Side-chain changes in a minibinder against a Vibrio lipoprotein

The target was the ABC-type transport auxiliary lipoprotein component domain-containing protein from Vibrio.

Target sequence: MKRVLLGCVFLLAGCAGQSATSHQSYLLPDVNQTNLVTSSAPLLVVEVELAPYLDVNGIVYRTSSTEVVEAKQNTWAMDAGDMVQRQVIAMLRTMQSQYWPVDPNPSLKLADQPKLLIKLDKFNGSVAGNAEVSGEWLLLSQSGEIIKGEGYNHTVALEQDGYAALVTALSQALSLTISDVSKQI

Starting binder: RRRRRRRRLLAEARELLRRFGPDSDEEARAVFVEHFPFRANPESRAERVELYRLFMALFRERARAAQ

The two are predicted to dock like this:
Amino acid sequence: MKRVLLGCVFLLAGCAGQSATSHQSYLLPDVNQTNLVTSSAPLLVVEVELAPYLDVNGIVYRTSSTEVVEAKQNTWAMDAGDMVQRQVIAMLRTMQSQYWPVDPNPSLKLADQPKLLIKLDKFNGSVAGNAEVSGEWLLLSQSGEIIKGEGYNHTVALEQDGYAALVTALSQALSLTISDVSKQI
Amino acid sequence: RRRRRRRRLLAEARELLRRFGPDSDEEARAVFVEHFPFRANPESRAERVELYRLFMALFRERARAAQ
């Protein structure tokens, strides 16, 4: 009888501790640099495409060359694709002056505009403690022909311990990608 | 010094396995990534990688023995 009561107390304490301190949500950090371009520049439709395994709520880890896992208690605060899409547009506005980048919007007549497609094959942490961002980008003409494209692969070490540092390192690796894109469009 | 570090990490890996008792390879990996923080320091990163390898090896040995 008394051992059952002690067991219940231990269960309650365990649940309370886990529930109170375990879950965290993240966004990529704000882009605070001044824009190099204004909305009067020619439009560029920007579209980000995540590999299906990245299109999840938890922050993704690569645990080997062939294995991944989704973090259960460390998640994105919004849809990962939408978050990255917004970040790419903000970065492009600070890094080049050729185009005013915009989201795809079915309510706007954007069919006559060139498109920048950014495909992410990696957007993850690794067991070694690095952020990895890789994939390819394509610049498409308004008629859908490939003008230019390039593969990219960036690895950024964390500057501090923890998931917040991983999120910062992911943003830094993405920034390197967008810097490369900005020099070529 | 390397032997002492390995013994410490092995003990830690055993404790993790006992504490969380993962039932699959994917669950074991999830337990590790959730409960071991990322490390900035190069030596601490190397220890974390070694700990991961020891933990997964112990999990897989337990899983094989249970067949």

All structures and binding effects here were computed rather than measured, and they may be mistaken.

The first variant, R29->N in the binder's second helix, was predicted to bind more weakly than the starting design, which remained the reference. R29 had lain against target T63, E67 and V69, forming a salt bridge with E67 and hydrogen bonds to T63 and the V68 backbone. The variant could not be placed reliably on the target. Asparagine is short and neutral, so it probably could not span those partners.

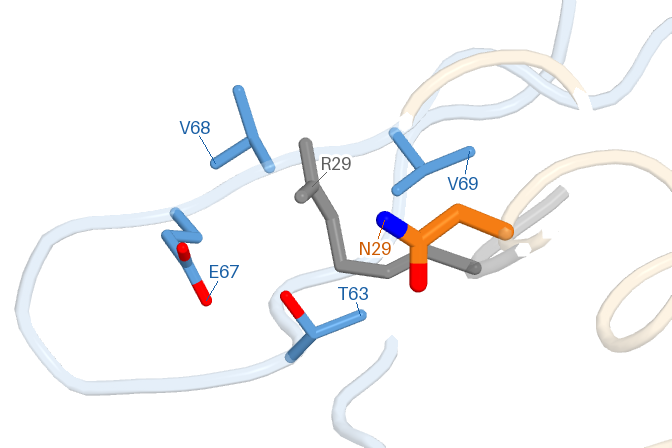
R29->N beside target T63, E67, V68 and V69, with the old side chain in gray, the new one in orange and target residues in blue. Only one of the repeated predictions is pictured each time, with dashes for its possible hydrogen bonds; only those that persist from model to model count as bonds in the text.

Combining V33->I in the second helix with R45->Y and R60->Q in the third also weakened predicted binding. In the reference, binder V33 touched target Y61 and V69 and hydrogen-bonded through its backbone to Y163. Binder R45 rested on target G129, and binder R60 paired with target E67. No dependable binding arrangement emerged. Added bulk or lost positive charge may have hurt, but the three changes could not be judged separately.

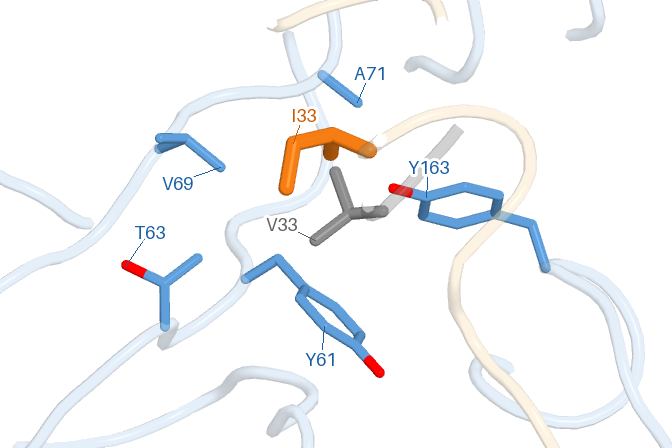
V33->I with target Y61, T63, V69, A71 and Y163.

With A30->Y in the second helix, the binder was predicted to bind more weakly. The alanine had only grazed target V69, and the tyrosine variant had no well-defined position on the target. A large ring may not have fitted where the helix ran close to the target's surface.

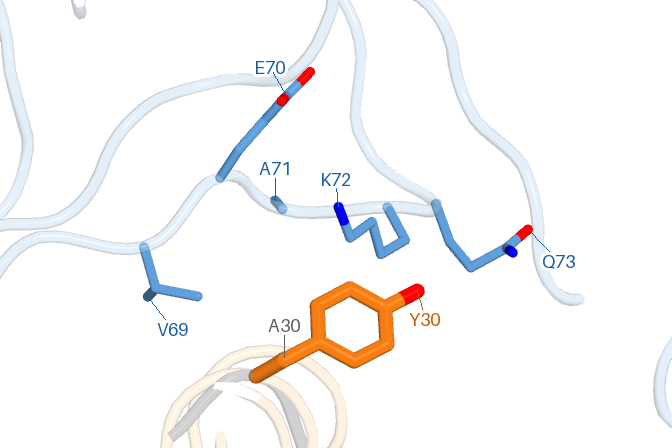
A30->Y, with the variant overlaid on the reference pose, near target V69, E70, A71, K72 and Q73.

The variant E34->D, also in the second helix, was predicted to bind far more tightly and became the reference. E34 had touched target A71 and Q73 and hydrogen-bonded to the backbone of K72 and Q73. Aspartate kept all of this, adding contact with K72 and a hydrogen bond to N74. Nearby, binder V33 reached target A71, while binder F38 gained target G125 and G129 and left Y163. Being one methylene shorter, aspartate probably held its carboxylate against this target loop with less flexibility and let the helix settle closer.

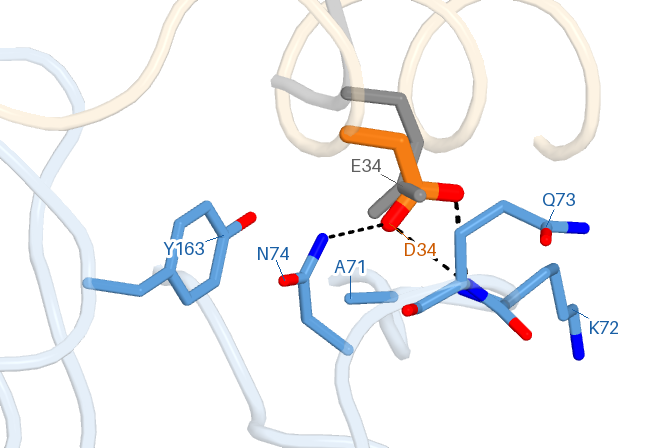
E34->D with target A71, K72, Q73, N74 and Y163.

Y52->F in the third helix left predicted binding about the same and was not kept. Either ring lay against target T63 and V127, suggesting that the hydroxyl contributed little. A salt bridge between binder R29 and target E67 appeared in this variant without any evident benefit.

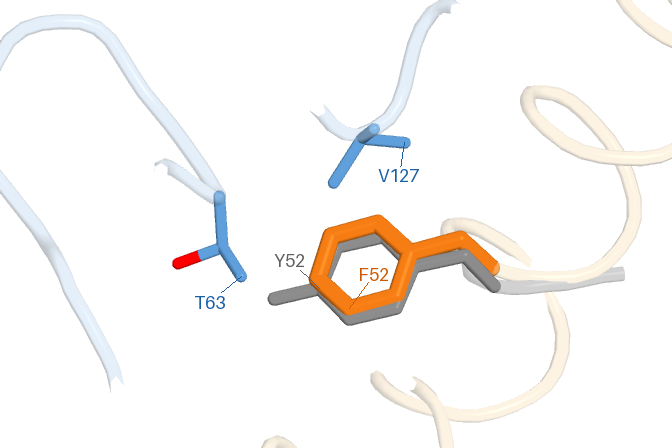
Y52->F with target T63 and V127.

The D34->L variant was predicted to bind far more weakly. Aspartate had hydrogen-bonded to target N74 and the backbone of K72 and Q73, whereas with leucine the binder's placement became uncertain. Leucine has a similar branched shape but no polar side-chain atoms, so filling the space was apparently no substitute for those bonds.

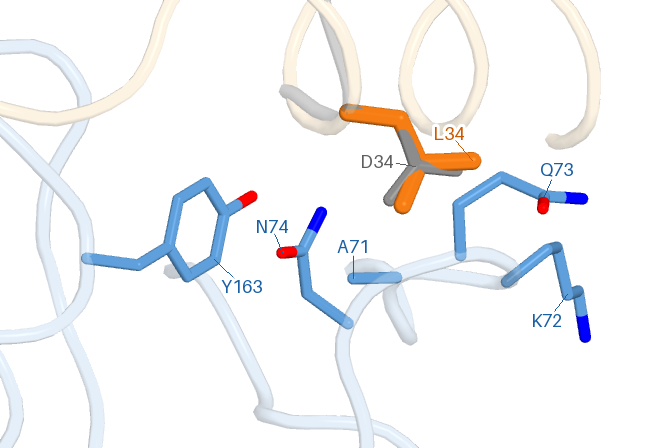
D34->L, with the variant overlaid on the reference pose, near target A71, K72, Q73, N74 and Y163.

A40->P, in the loop between the binder's second and third helices, gave weaker predicted binding. A40 had touched target L158 and Q160 and made a backbone hydrogen bond to D161. Proline held no lasting contact, and binder F38 also lost target Y61 and G125. Proline lacks an amide hydrogen and restricts the backbone, which could explain both the missing bond and the disturbance nearby. Binder D25 no longer sat near the like charge of target E67, but any relief was evidently insufficient.

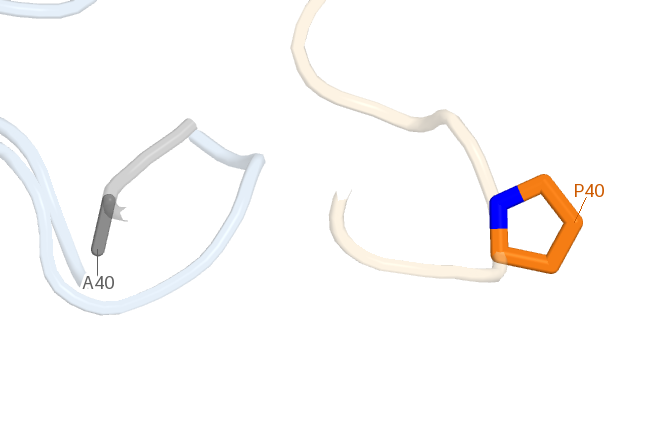
A40->P, with the old binder overlaid on the new pose and no target residue near enough to be drawn.

After H35->L at the end of the second helix, the binder was predicted to bind more weakly. Histidine had touched target T21, while leucine met target A20 instead. The binder shifted on the target, and its A40 lost contact with target L158. The cost may have come from that wider displacement as much as from the exchange of local partners.

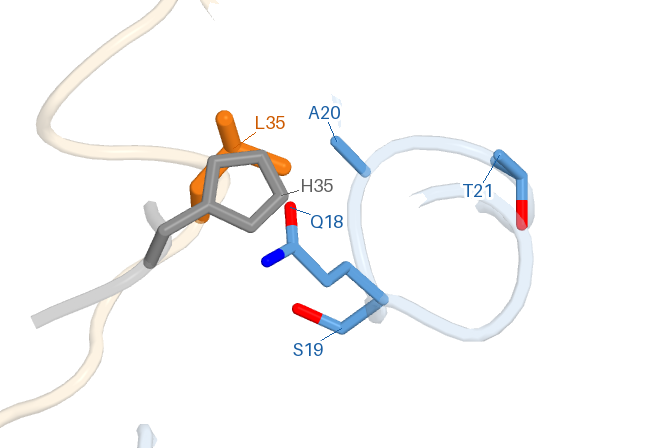
H35->L with target Q18, S19, A20 and T21.

A variant with E26->Q and H35->E in the second helix and P37->L in the following loop was predicted to bind far more weakly. In the reference, binder E26 only brushed target V69, binder H35 touched target T21, and binder P37 sat against target G162 and Y163. The modelled complex was too uncertain to show new contacts. Losing proline might have loosened the loop, and position 35 had already proved sensitive, but no single change could be blamed.

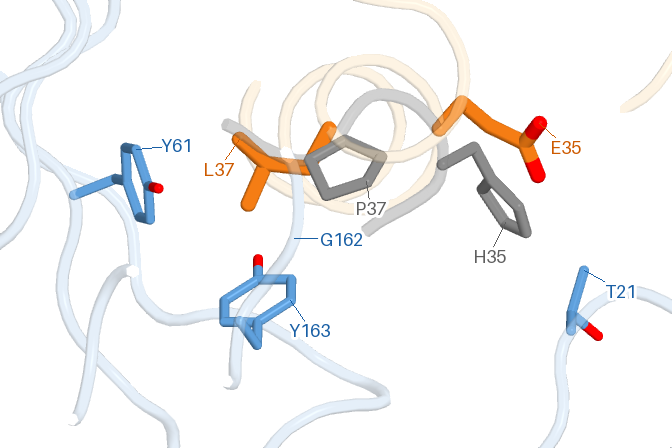
P37->L and H35->E with target T21, Y61, G162 and Y163.

R19->S in the first helix made no appreciable difference to predicted binding, and the reference stayed as it was. Arginine had made only glancing contact with target T21, and serine had no consistent partner. This position appeared to lie at the margin of the interface.

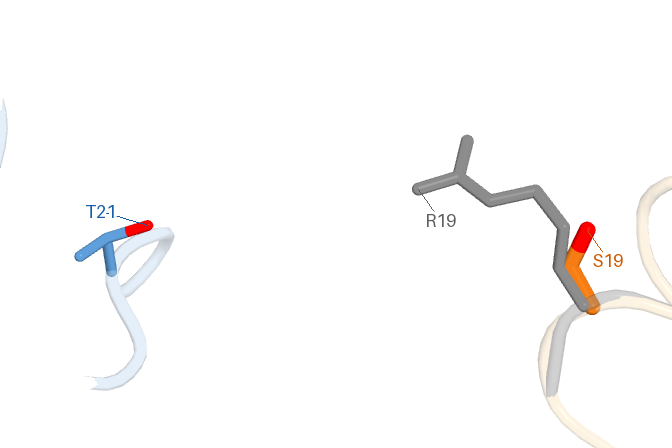
R19->S with target T21.

With D34->S, the binder was predicted to bind far more weakly. No trustworthy pose was found for it. Serine can form hydrogen bonds, but it is neutral and shorter than aspartate, and it probably could not engage target K72, Q73 and N74 together. Taken with glutamate and leucine, this pointed to a preference for a carboxylate held at aspartate's distance from the backbone.

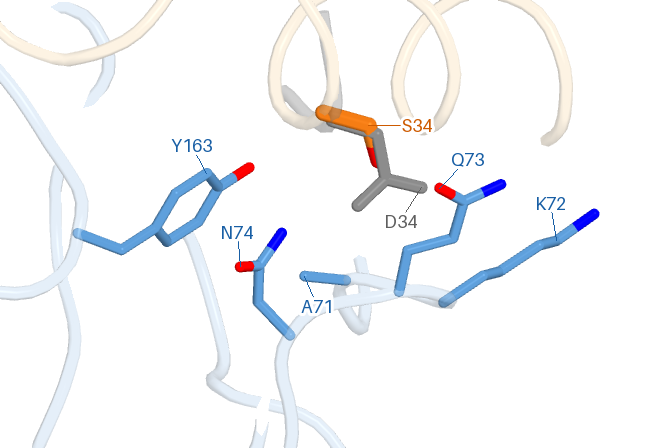
D34->S with target A71, K72, Q73, N74 and Y163.

R48->M in the third helix led to far weaker predicted binding. Arginine had hydrogen-bonded to the backbone of target V127, which methionine scarcely reached. Binder R29 also lost its hydrogen bond to target V68, and binder F38 lost target G129, although binder D25 was no longer near target E67. Methionine's side chain cannot donate a hydrogen bond, so the change probably removed an anchor that helped align the rest of the interface.

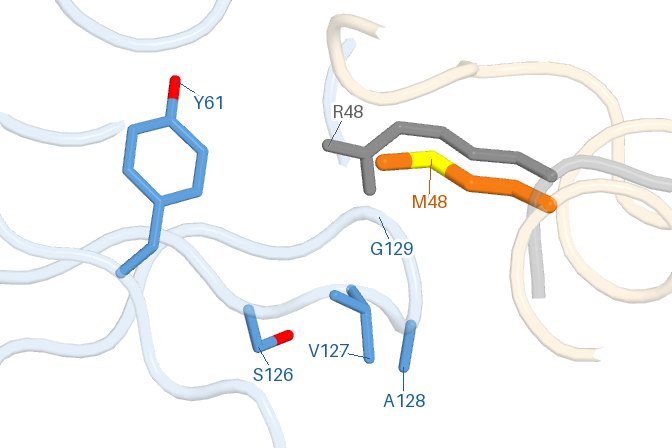
R48->M with target Y61, S126, V127, A128 and G129.

The loop variant F38->L was predicted to bind more tightly and became the reference, now carrying D34 and L38. Phenylalanine had spread across target Y61, G125, S126, G129, N130, L158 and L166. Leucine sat against target G162, Y163 and L166 and preserved the backbone-to-backbone hydrogen bond with G162. Binder R48 gained packing against target V127, binder R45 lost target G129, and binder D25 was no longer close to target E67. The smaller side chain may have seated the loop more comfortably, although the contacts alone did not settle the reason.

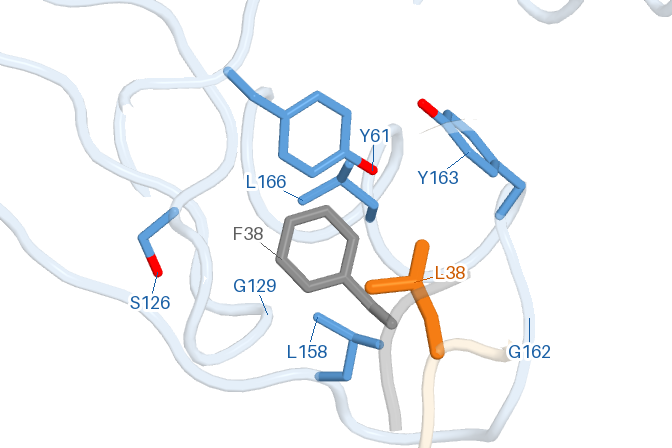
F38->L with target Y61, S126, G129, L158, G162, Y163 and L166.

Y52->F, made again on this reference, was predicted to bind about equally well and was not carried forward. Both residues again touched target T63 and V127. The same result in two backgrounds supported the view that the ring alone was enough for this contact.

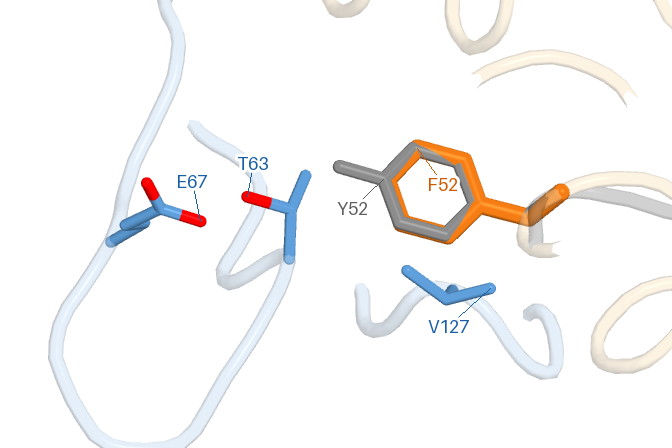
Y52->F with target T63, E67 and V127.

A variant joining F36->V in the loop with S44->G and R48->H in the third helix was predicted to bind more tightly, and all three changes entered the reference. Positions 36 and 44 had no stable target contact before or after. H48 kept the hydrogen bond to the target V127 backbone and still lay against that residue, while giving up target A128. Binder L38 exchanged packing against target G162 and Y163 for Y61 and V127. Binder R45 stopped packing against target A128, and binder D25 returned to the vicinity of target E67. Histidine, unlike methionine, can donate a hydrogen bond, which plausibly explained why it was accepted, but the gain could not be assigned to any one change.

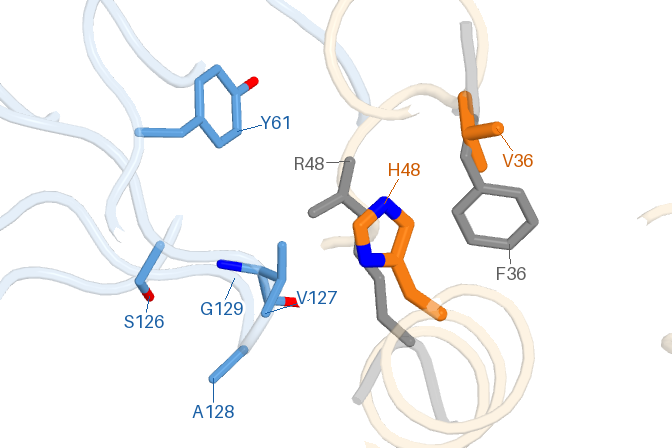
R48->H and F36->V with target Y61, S126, V127, A128 and G129.

Together, D34->E, L38->F and H48->R restored three starting residues, and the resulting variant was predicted to bind far more weakly. E34 still hydrogen-bonded to target K72, Q73 and N74. F38 kept its backbone bond to target G162 but packed against G162 and Y163 in place of V127 and L166. R48 retained the bond to target V127 without the packing. Elsewhere, binder V33, R39 and A40 lost packing against target A71, D161 and L158 respectively, while binder V49 gained target V127. Since the main hydrogen bonds survived, a poorer overall fit seemed the likely cause. That agreed with the earlier single changes at 34 and 38, though the share of each reversal was unknown.

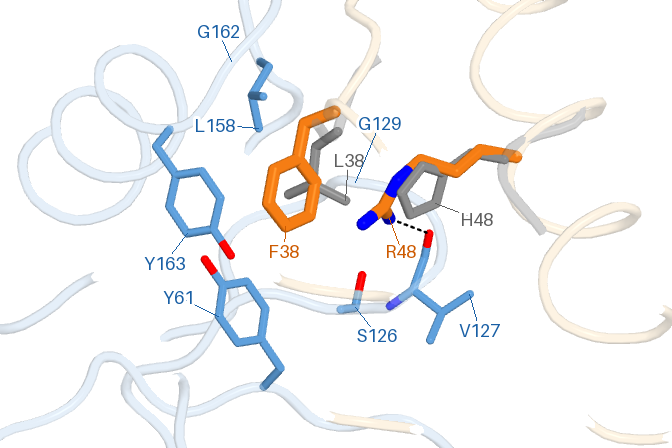
L38->F and H48->R with target Y61, S126, V127, G129, L158, G162 and Y163.

The best design overall carried E34->D, F36->V, F38->L, S44->G and R48->H, and it was predicted to bind far more tightly than the starting binder, with a confidently modelled interface.

Final binder: RRRRRRRRLLAEARELLRRFGPDSDEEARAVFVDHVPLRANPEGRAEHVELYRLFMALFRERARAAQ

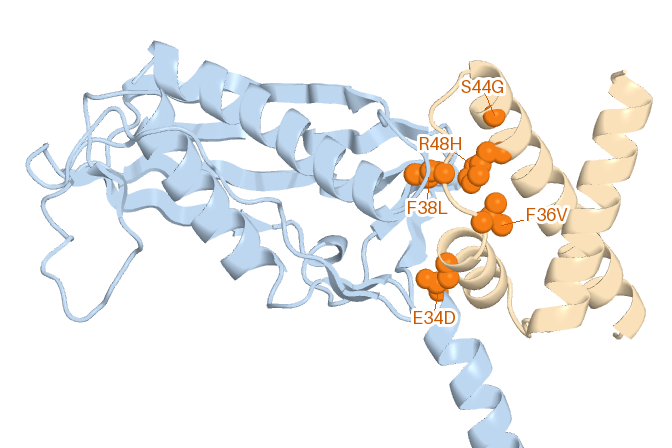
The whole final complex, with the target in pale blue, the binder in pale orange and the side chains that differ from the start as orange spheres.

The predictions favored a binder that hydrogen-bonded to the target's exposed backbone around a compact hydrophobic contact. The clearest preference was for aspartate at binder position 34, facing target K72, Q73 and N74. Position 48 appeared to need a hydrogen-bond donor, histidine or arginine, for the backbone of target V127. At position 29, a long arginine reached the backbone of target V68. Leucine was preferred to phenylalanine at position 38, where it ended up among target Y61, V127, L158 and L166.

Around these positions, binder V33 covered target Y61, V69 and A71. Binder A40 offered a backbone hydrogen bond and binder R39 a salt bridge to target D161, and binder R45 hydrogen-bonded to target A128 and N130, though V33, R39 and R45 were never changed alone. Either tyrosine or phenylalanine served at position 52. The predictions disfavored a longer or uncharged side chain at 34, methionine at 48, asparagine at 29, a bulky ring at 30, leucine at 35 and proline at 40.